# A minibinder against a Nocardia DUF2399 domain-containing protein

The target, a DUF2399 domain-containing protein from an unclassified Nocardia, or possibly one domain of it: MMQARADLGLISHLTLAELTVAPHELVPATTIVSGCENPQVLQRIAESGIDRPAVCFSENPSSSGQLLAERVRLRYHGDFDWPGVAITGRLIAVGAEPWRMGAEDYLRAVSVGIPRIPLSGRPVATPWEPGLQQEMERVGQAVHEESVMDDLLGELWDRT

The starting design, an 88-residue minibinder: SFNGMQIYAHKKNPENQLFAVAFLLEIVQKFDISKDMLEQMLEKAEEKLAFLKEAIKENAGDKKAAKLYKKAKKTAKKLIKAIKEKLQ

Structure prediction before any mutation:
């Protein structure tokens, strides 16, 4: 069967629920949803035809990310730069899980010869894996999501 | 206020479809959304409703899938109603 383009691009906000059924009753809490920062990653996920939902947070995912993490198992990947790991840390603090956001993932990306992007700004703690902060400071390179898309897609398919 | 978000849900997976419409309904009900965005969402939500009606027919021989597509259709109707109420 040919992969159909998924229903992407609805950008939405809610007013507090007067739902006749609570959202968790509509969708099992064990549902795994992949979260990403870059719309190109979401596009590649959609083109792959994987049988799991995904979301892309195009800005600070504060309230909408928390809402999602309260309803389902959100597995999140962001950029390997200080703002990206700060966002990742905030999402993990509200119940999200890291998705290929470890030191080994970072070092693998650096080792494959991606364009060198200097890491700048104030270091941010990575409490889910303190070694990630250490390696990012030592190497001094940022790694953006689009540079590791093939790895993300590979794990996504392996886990299905 | 409004946060950008895009959702992927595989059309051949009724649980994906239910997730998408249910989460979008909660988003529409909980947050303030610009008129431009509500109009885009309305167009897509109506396309989704038409798709779900056909998916129910195409899956009549699979009771579990058809039931889930029916739940998604009911939720999509609620989503459309919620969007229209916020537009007017």
């Amino acid at each position: 069967m040919m992969q159909a383009r998924a229903d992407l691009g609805l950008i939405s906000h809610l007013t507090l629920a007067e739902l006749t059924v609570a959202p968790h009753e509509l969708v099992p809490a064990t549902t795994i949803v992949s979260g990403c920062e870059n719309p190109q990653v979401l596009q590649r996920i959609a083109e792959s035809g994987i049988d799991r939902p995904a979301v892309c947070f195009s800005e600070n995912p504060s309230s909408s990310g928390q809402l999602l993490a309260e309803r389902v198992r959100l597995r999140y990947h962001g950029d390997f730069d200080w703002p990206g790991v700060a966002i990742t840390g905030r999402l993990i603090a509200v119940g999200a899980e890291p998705w290929r956001m470890g030191a080994e993932d970072y070092l693998r990306a650096v080792s494959v010869g991606i364009p060198r992007i200097p890491l700048s700004g104030r270091p941010v703690a990575t409490p889910w894996e303190p070694g990630l902060q250490q390696e990012m400071e030592r190497v001094g390179q940022a790694v953006h999501e689009e540079s590791v898309m093939d790895d993300l897609l590979g794990e996504l398919w392996d886990r299905t | 206020s409004f946060n950008g978000m895009q959702i992927y849900a595989h059309k051949k997976n009724p649980e994906n479809q239910l997730f998408a419409v249910a989460f979008l309904l909660e988003i529409v009900q909980k947050f303030d959304i610009s008129k431009d965005m509500l109009e885009q969402m309305l167009e897509k939500a109506e396309e989704k409703l038409a798709f779900l009606k056909e998916a129910i027919k195409e899956n009549a021989g699979d009771k579990k899938a058809a039931k889930l597509y029916k739940k998604a259709k009911k939720t999509a109707k609620k989503l459309i109603k919620a969007i229209k109420e916020k537009l007017q």

The site centres on a target strand running from Ala54 to Phe57. The binder's first strand lies alongside it, with backbone hydrogen bonds from binder Gln6 to target Cys56 and from binder Tyr8 to target Ala54. The Tyr8 side chain rests among target Leu42, Ile45, Ala46 and Ile50. The binder's first helix covers another largely nonpolar surface, which includes target Leu26, Val27, Val33, Pro53, Leu67 and Leu68, with the charged Asp51 and Arg71 nearby.

All structures and binding outcomes described here come from computation, and none has been measured. Each mutant is made from the working design, the best design up to that point, and compared with it.

## 1. Glu26Tyr and Lys30His

Glu26Tyr with Lys30His is predicted to leave the design a weaker binder. In the binder's first helix, Glu26 forms a salt bridge with target Arg71 and lies against Pro23 and Leu67. Tyrosine keeps Leu67 and reaches target Leu19 and Ala22, but offers Arg71 only an uncharged hydrogen bond. Binder Lys30 grazes target Leu67, whereas histidine rests on Leu19, and the binder shifts on the site. Losing the charge pair may cost more than the new packing returns, though the two mutations are not separated. Neither is kept.

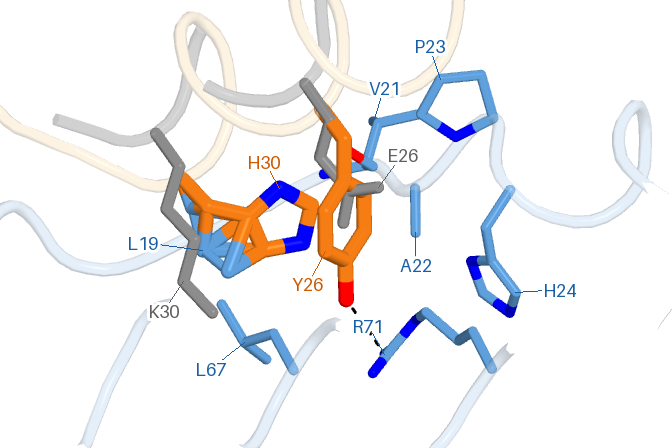
Glu26Tyr and Lys30His, with old side chains in gray, new ones in orange, and target residues including Leu19, Ala22, Leu67 and Arg71 in blue. These views use one predicted model apiece and draw its polar contacts as dashes; the text goes by what most predictions agree on, which may be fewer bonds.

## 2. Lys48Arg

The Lys48Arg mutant's engagement with the target is expected to remain steady. Lys48, in the binder's second helix, has no lasting partner on the target, while arginine reaches target Leu10. The binder also moves, and its Ala22 leaves target Leu26, so gain and loss may cancel. The starting design remains the working design.

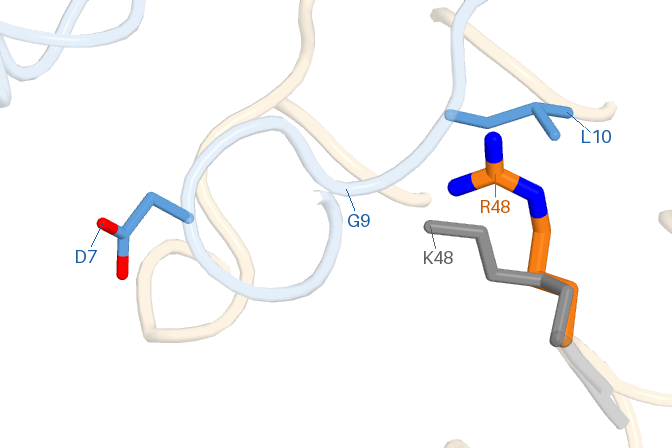
Lys48Arg beside target Asp7, Gly9 and Leu10.

## 3. Phe19Trp

In mutant Phe19Trp, predicted binding to the target is enhanced. This position in the binder's first helix faces target Val27, Val33, Pro53 and Leu68, and both rings meet the same residues. The indole may fit this hydrophobic patch more closely, although the contacts alone do not show why it is preferred. As the binder settles, its Glu26 parts from target Pro23 and its Gln29 from target Leu19. Phe19Trp enters the working design.

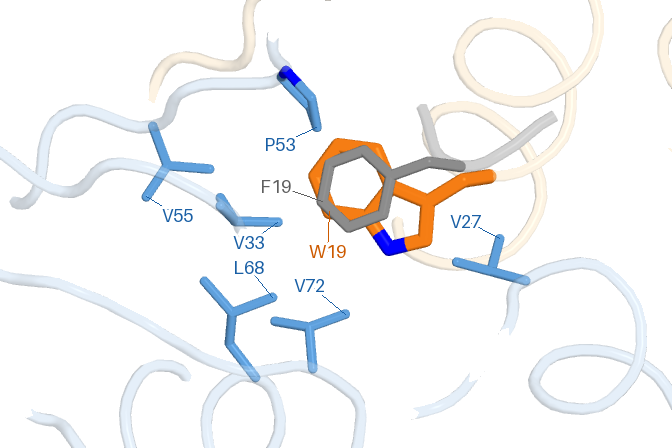
Phe19Trp among target Val27, Val33, Pro53, Val55, Leu68 and Val72.

## 4. Glu26Tyr and Ile27Glu

The complex with the Glu26Tyr, Ile27Glu mutant is predicted to hold far less tightly than that with the working design. No reliable placement of the binder emerges, so the new contacts are unknown. Beforehand, binder Glu26 pairs with target Arg71 and leans on Leu67, while binder Ile27 only brushes target Ser64 and Leu67. The salt bridge is again removed, and a charge in place of isoleucine could also disturb the packing of the binder's own helix. Both mutations are discarded.

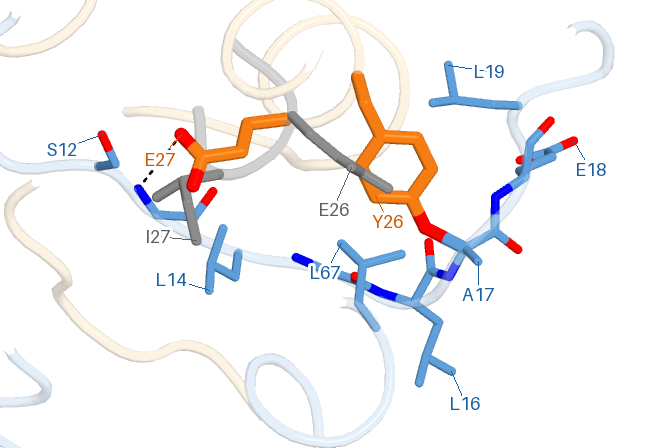
Glu26Tyr and Ile27Glu, shown with target Ser12 through Leu19 and Leu67.

## 5. Asn16Tyr and Lys71Met

Asn16Tyr with Lys71Met registers as a computed improvement on the working design. Asn16, early in the binder's first helix, touches target Pro53. Tyrosine keeps that contact and extends to target Val27, Thr31 and Asp51. Position 71, in the binder's third helix, makes no persistent target contact here as either lysine or methionine.

The binder adjusts its position, bringing its Trp19, Glu26 and Phe31 against target Leu26, Pro23 and Leu67, respectively. Its Asn3 loses a hydrogen bond to target Ser58, and its Met5 leaves target Val55. The broad tyrosine ring is a plausible source of the gain, but it is not tested alone. Both mutations are carried forward.

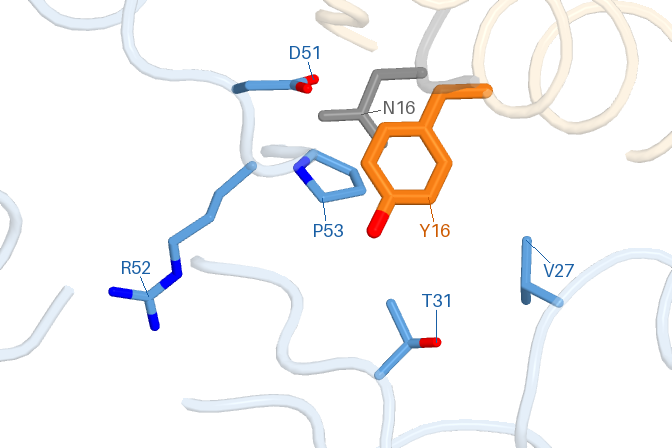
Asn16Tyr with target Val27, Thr31, Asp51, Arg52 and Pro53.

## 6. Lys67Ser

Lys67Ser leaves the design an equally good binder, as modelled. Neither side chain at this position in the binder's third helix holds a contact with the target, which probably explains why the loss of length and charge matters so little. The mutation is not adopted here.

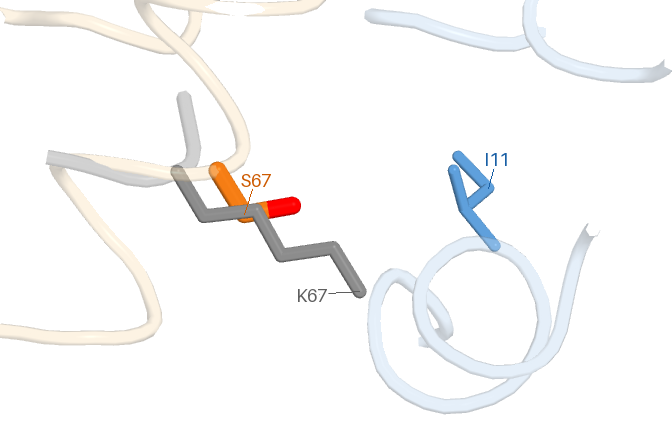
Lys67Ser, shown with target Ile11.

## 7. Asn3Tyr, Tyr8Met, Trp19Met and Met71Lys

With Asn3Tyr, Tyr8Met, Trp19Met and Met71Lys together, engagement with the target is predicted to fade sharply. Binder Tyr8 spans target Leu42, Ile45, Ala46, Ile50 and Ala54 and hydrogen bonds to the Ile50 backbone. Methionine retains only Ile45 and the backbone pairing with Ala54. Binder Met19 keeps target Val27 and Pro53 and adds Val33, but gives up Leu26 and Leu68.

In the binder's opening loop, Tyr3 trades a hydrogen bond and packing at target Ser64 for contact with Asn60, while binder Lys71 just skims target Glu25. The binder is displaced, and its His10 loses a hydrogen bond to target Gly49. The thinner packing at position 8 is a likely contributor, although four simultaneous mutations prevent a firm assignment. None is retained.

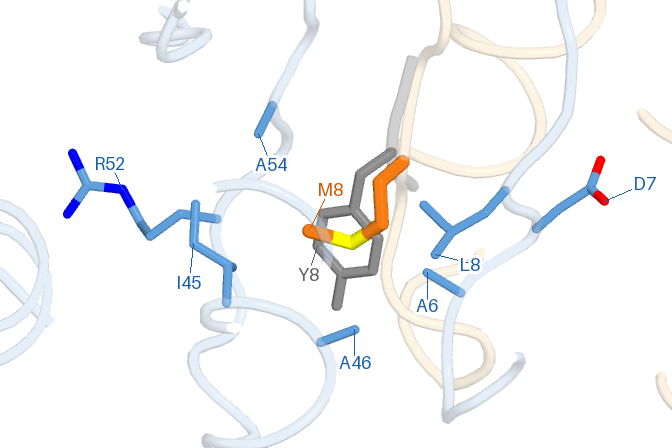
Tyr8Met with target residues including Ile45, Ala46, Arg52 and Ala54.

## 8. Ser1Val, Tyr8Trp, Phe31Ser and Met71His

In the mutant combining Ser1Val, Tyr8Trp, Phe31Ser and Met71His, computed binding is greatly diminished. Binder Trp8 preserves the strand pairing and most of tyrosine's packing, and reaches target Arg52, but the hydrogen bond to the Ile50 backbone disappears. In the loop after the binder's first helix, Phe31 covers target Ser63 and Leu67, and the small, polar serine holds neither.

Binder residue 1 stays free of the target, His71 makes only glancing contact with target Leu19, and the binder sits differently overall. The missing hydroxyl at 8 and the missing ring at 31 are both reasonable explanations. The working design is unchanged.

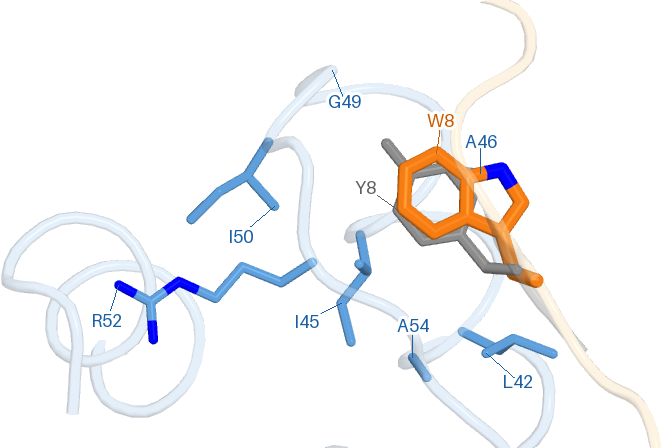
Tyr8Trp among target residues including Leu42, Ile45, Ala46, Ile50 and Arg52.

## 9. Lys11Pro, Ile56Val, Lys67Ser and Leu79Arg

The target is predicted to bind the Lys11Pro, Ile56Val, Lys67Ser, Leu79Arg mutant more tightly than it binds the working design. The contacts do not readily explain this. Binder positions 11 in a loop, 56 in the second helix and 79 in the third have no stable target partner before or after, and Ser67 scarcely reaches target Leu16.

Elsewhere, binder Tyr8 gains target Arg52, while binder Trp19 and Ile27 lose target Pro53 and Ser64, respectively. An indirect effect, such as proline stiffening the loop after the binding strand, is conceivable. Since Lys67Ser alone is neutral in mutant 6, the gain probably involves at least one of the others. All four join the working design.

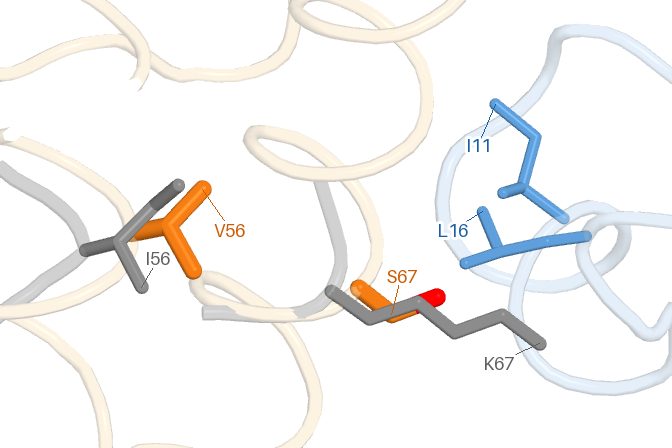
Lys67Ser and Ile56Val, shown with target Ile11 and Leu16.

## 10. Trp19Tyr and Glu39Lys

Trp19Tyr with Glu39Lys marks a predicted regression from the working design. Binder Trp19 lies against target Leu26, Val27, Val33 and Leu68. Tyrosine keeps Val27 and Leu68 and picks up Pro23, but loses Leu26 and Val33. The binder shifts, separating its Met71 from target Leu16.

A polar hydroxyl may suit this nonpolar patch poorly. Position 39, in the binder's second helix, stays out of the interface, though an effect of its charge reversal cannot be excluded. Both mutations are dropped.

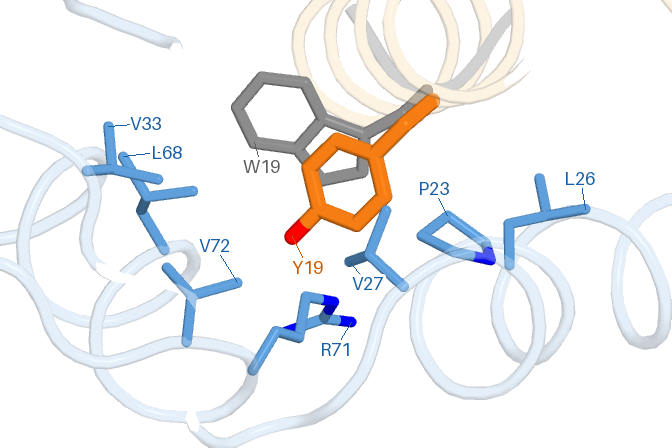
Trp19Tyr with target residues including Pro23, Leu26, Val27, Val33 and Leu68.

## 11. Met5Ile, Trp19Met, Ser67Lys and Leu68Ile

Met5Ile, Trp19Met, Ser67Lys and Leu68Ile together are expected to leave an equally good binder. On the binder's strand, Ile5 retains target Val55 and Phe57 but not Ser64. Binder Met19 holds target Val27 and Val33 and exchanges Leu26 and Leu68 for Pro53. In the binder's third helix, Lys67 loses serine's faint contact with target Leu16, while Ile68 newly meets target Leu26.

The binder repositions, losing some contacts but bringing its Gln6, Glu15 and Ala22 onto target Leu42, Leu26 and Val21, respectively. Other residues may therefore be making up for the tryptophan, particularly over target Leu26. Methionine at 19 is tolerated in this setting, which cautions against blaming it alone for mutant 7. The working design stays as it is.

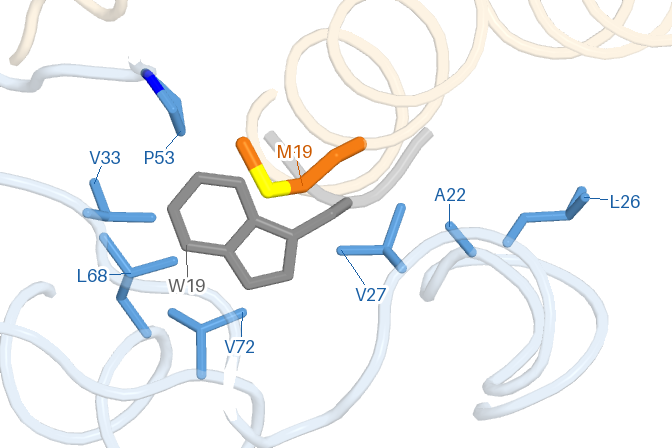
Trp19Met among target residues including Leu26, Val27, Val33, Pro53 and Leu68.

## 12. Glu15Gln and Met71Lys

The Glu15Gln, Met71Lys mutant's modelled engagement with the target holds steady. Glu15, in the binder's first helix, has no regular target partner, whereas glutamine hydrogen bonds to the backbone of target Leu26. Binder Met71 by now rests on target Leu16 and Leu19, and lysine gives up both. Binder Gln6 also gains target Leu42. Either these changes offset one another or none carries much weight. Neither mutation is kept.

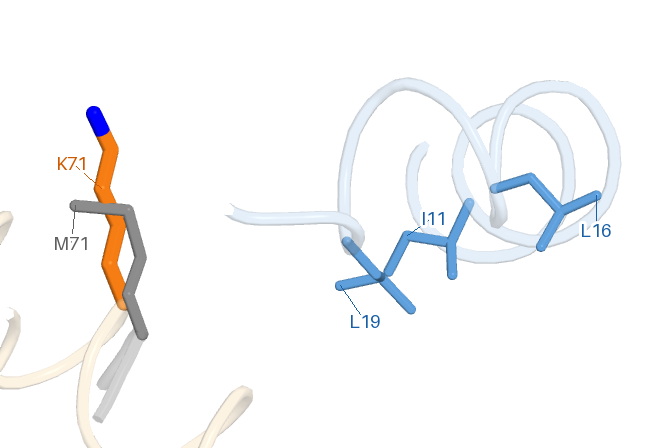
Met71Lys with target Ile11, Leu16 and Leu19.

## 13. His10Lys

In mutant His10Lys, predicted binding is preserved. His10, in the loop after the binder's strand, hydrogen bonds to the backbone of target Gly49 and touches Gly49 and Asp51. Lysine keeps only the contact with Asp51. Binder Gln6 and Trp19 gain target Leu42 and Pro53, respectively, as binder Tyr8 loses target Arg52. The bond to Gly49 thus appears dispensable or easily compensated. The working design retains histidine.

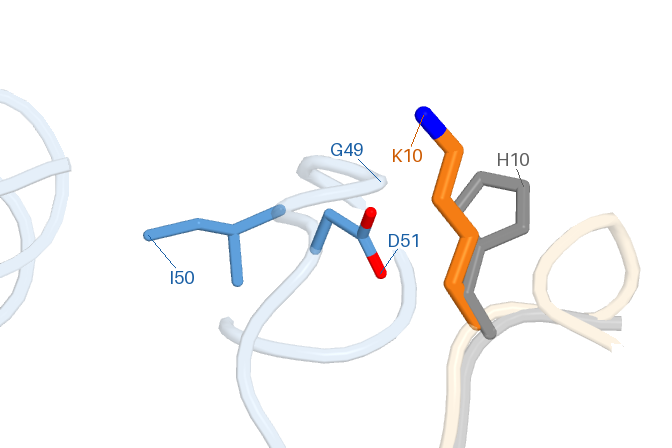
His10Lys beside target Gly49, Ile50 and Asp51.

## 14. Ile7Ala, Ala22Val, Phe31Trp and Lys70Glu

The complex with the Ile7Ala, Ala22Val, Phe31Trp, Lys70Glu mutant is computed to be much weaker than that with the working design. Ile7, on the binder's strand, sits against target Val55, which the short alanine hardly reaches. Binder Val22 loses alanine's contact with target Pro23 and merely brushes Leu19. Binder Trp31 keeps target Ser63 but loses Ser64 and Leu67, and binder position 70 makes no sustained contact in either form.

As the binder moves, its Asn3 meets target Asn60, but its Glu26 and Met71 lift off target Leu67 and Leu16. Too little bulk at 7, or too much at 22 or 31, could spoil the fit. All four mutations are set aside.

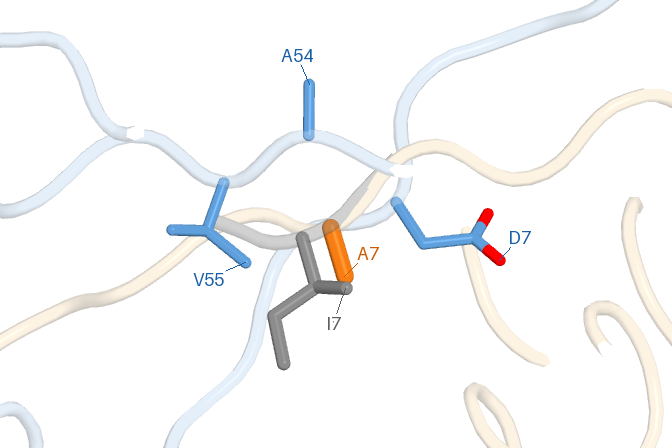
Ile7Ala with target Asp7, Ala54 and Val55.

## 15. Met5Gln and Phe23Trp

Met5Gln with Phe23Trp amounts to a large predicted regression from the working design. Binder Met5 contacts target Val55, Phe57 and Ser64, and the polar glutamine retains only Phe57. In the binder's first helix, Trp23 keeps phenylalanine's contacts with target Leu67 and Leu68 but loses Arg71.

The binder shifts, breaking the backbone hydrogen bond between its Gly4 and target Ser58. Its Phe2 also leaves target Ser64, and its Tyr8 no longer packs against target Ile50. An amide on a hydrophobic surface, an oversized ring, or both may be loosening the strand pairing. Neither mutation is kept.

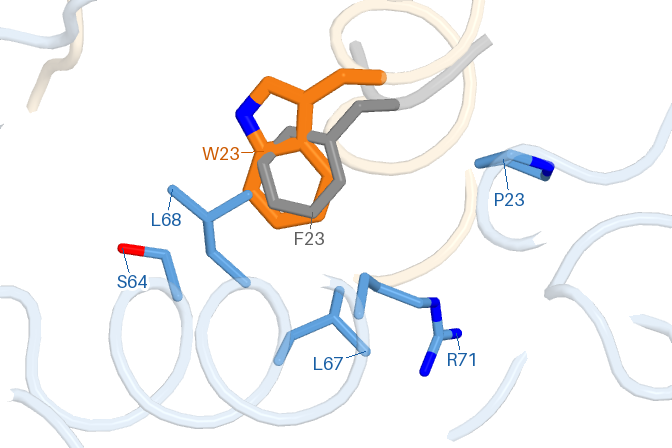
Phe23Trp among target Pro23, Ser64, Leu67, Leu68 and Arg71.

## The resulting design

The best design overall is mutant 9, which carries Lys11Pro, Asn16Tyr, Phe19Trp, Ile56Val, Lys67Ser, Lys71Met and Leu79Arg. It is predicted to bind far better than the starting design, and its interface is modelled with confidence.

Its sequence: SFNGMQIYAHPKNPEYQLWAVAFLLEIVQKFDISKDMLEQMLEKAEEKLAFLKEAVKENAGDKKAASLYKMAKKTAKKRIKAIKEKLQ

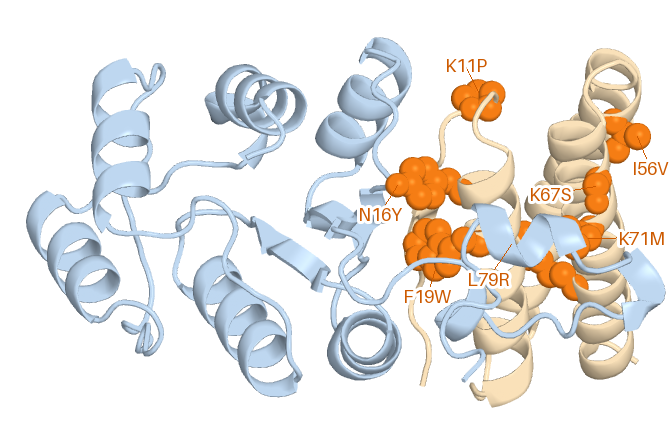
The whole final complex, with the target in pale blue, the binder in pale orange, and side chains that differ from the start as orange spheres.

## What the target asks of a binder

The predictions favor a binder strand paired with the target backbone from Ala54 to Ser58 and backed by hydrophobic side chains. On the binder, this means methionine or perhaps isoleucine at 5, isoleucine at 7, and tyrosine at 8, which combines broad packing with a hydrogen bond to target Ile50.

Along the binder's first helix, they favor tryptophan over phenylalanine at 19, the only gain traced to a single mutation, although methionine there is tolerated in one combination. The preferred binder also has Tyr16 over target Val27 and Pro53, Phe23 and Phe31 around target Leu67, and Glu26 paired with target Arg71. Binder positions 10, 15, 48, 67 and 71 appear more permissive.

The predictions disfavor mutants that remove the Glu26 salt bridge, replace Tyr8, shorten Ile7, put more polar side chains at 5, 19, 27 or 31, or enlarge 22, 23 or 31. Each of these changes occurs alongside others, so the individual cautions remain inferences. Together they suggest that this site favors nonpolar side chains matched in size to each patch, with the strand pairing and the salt bridge intact.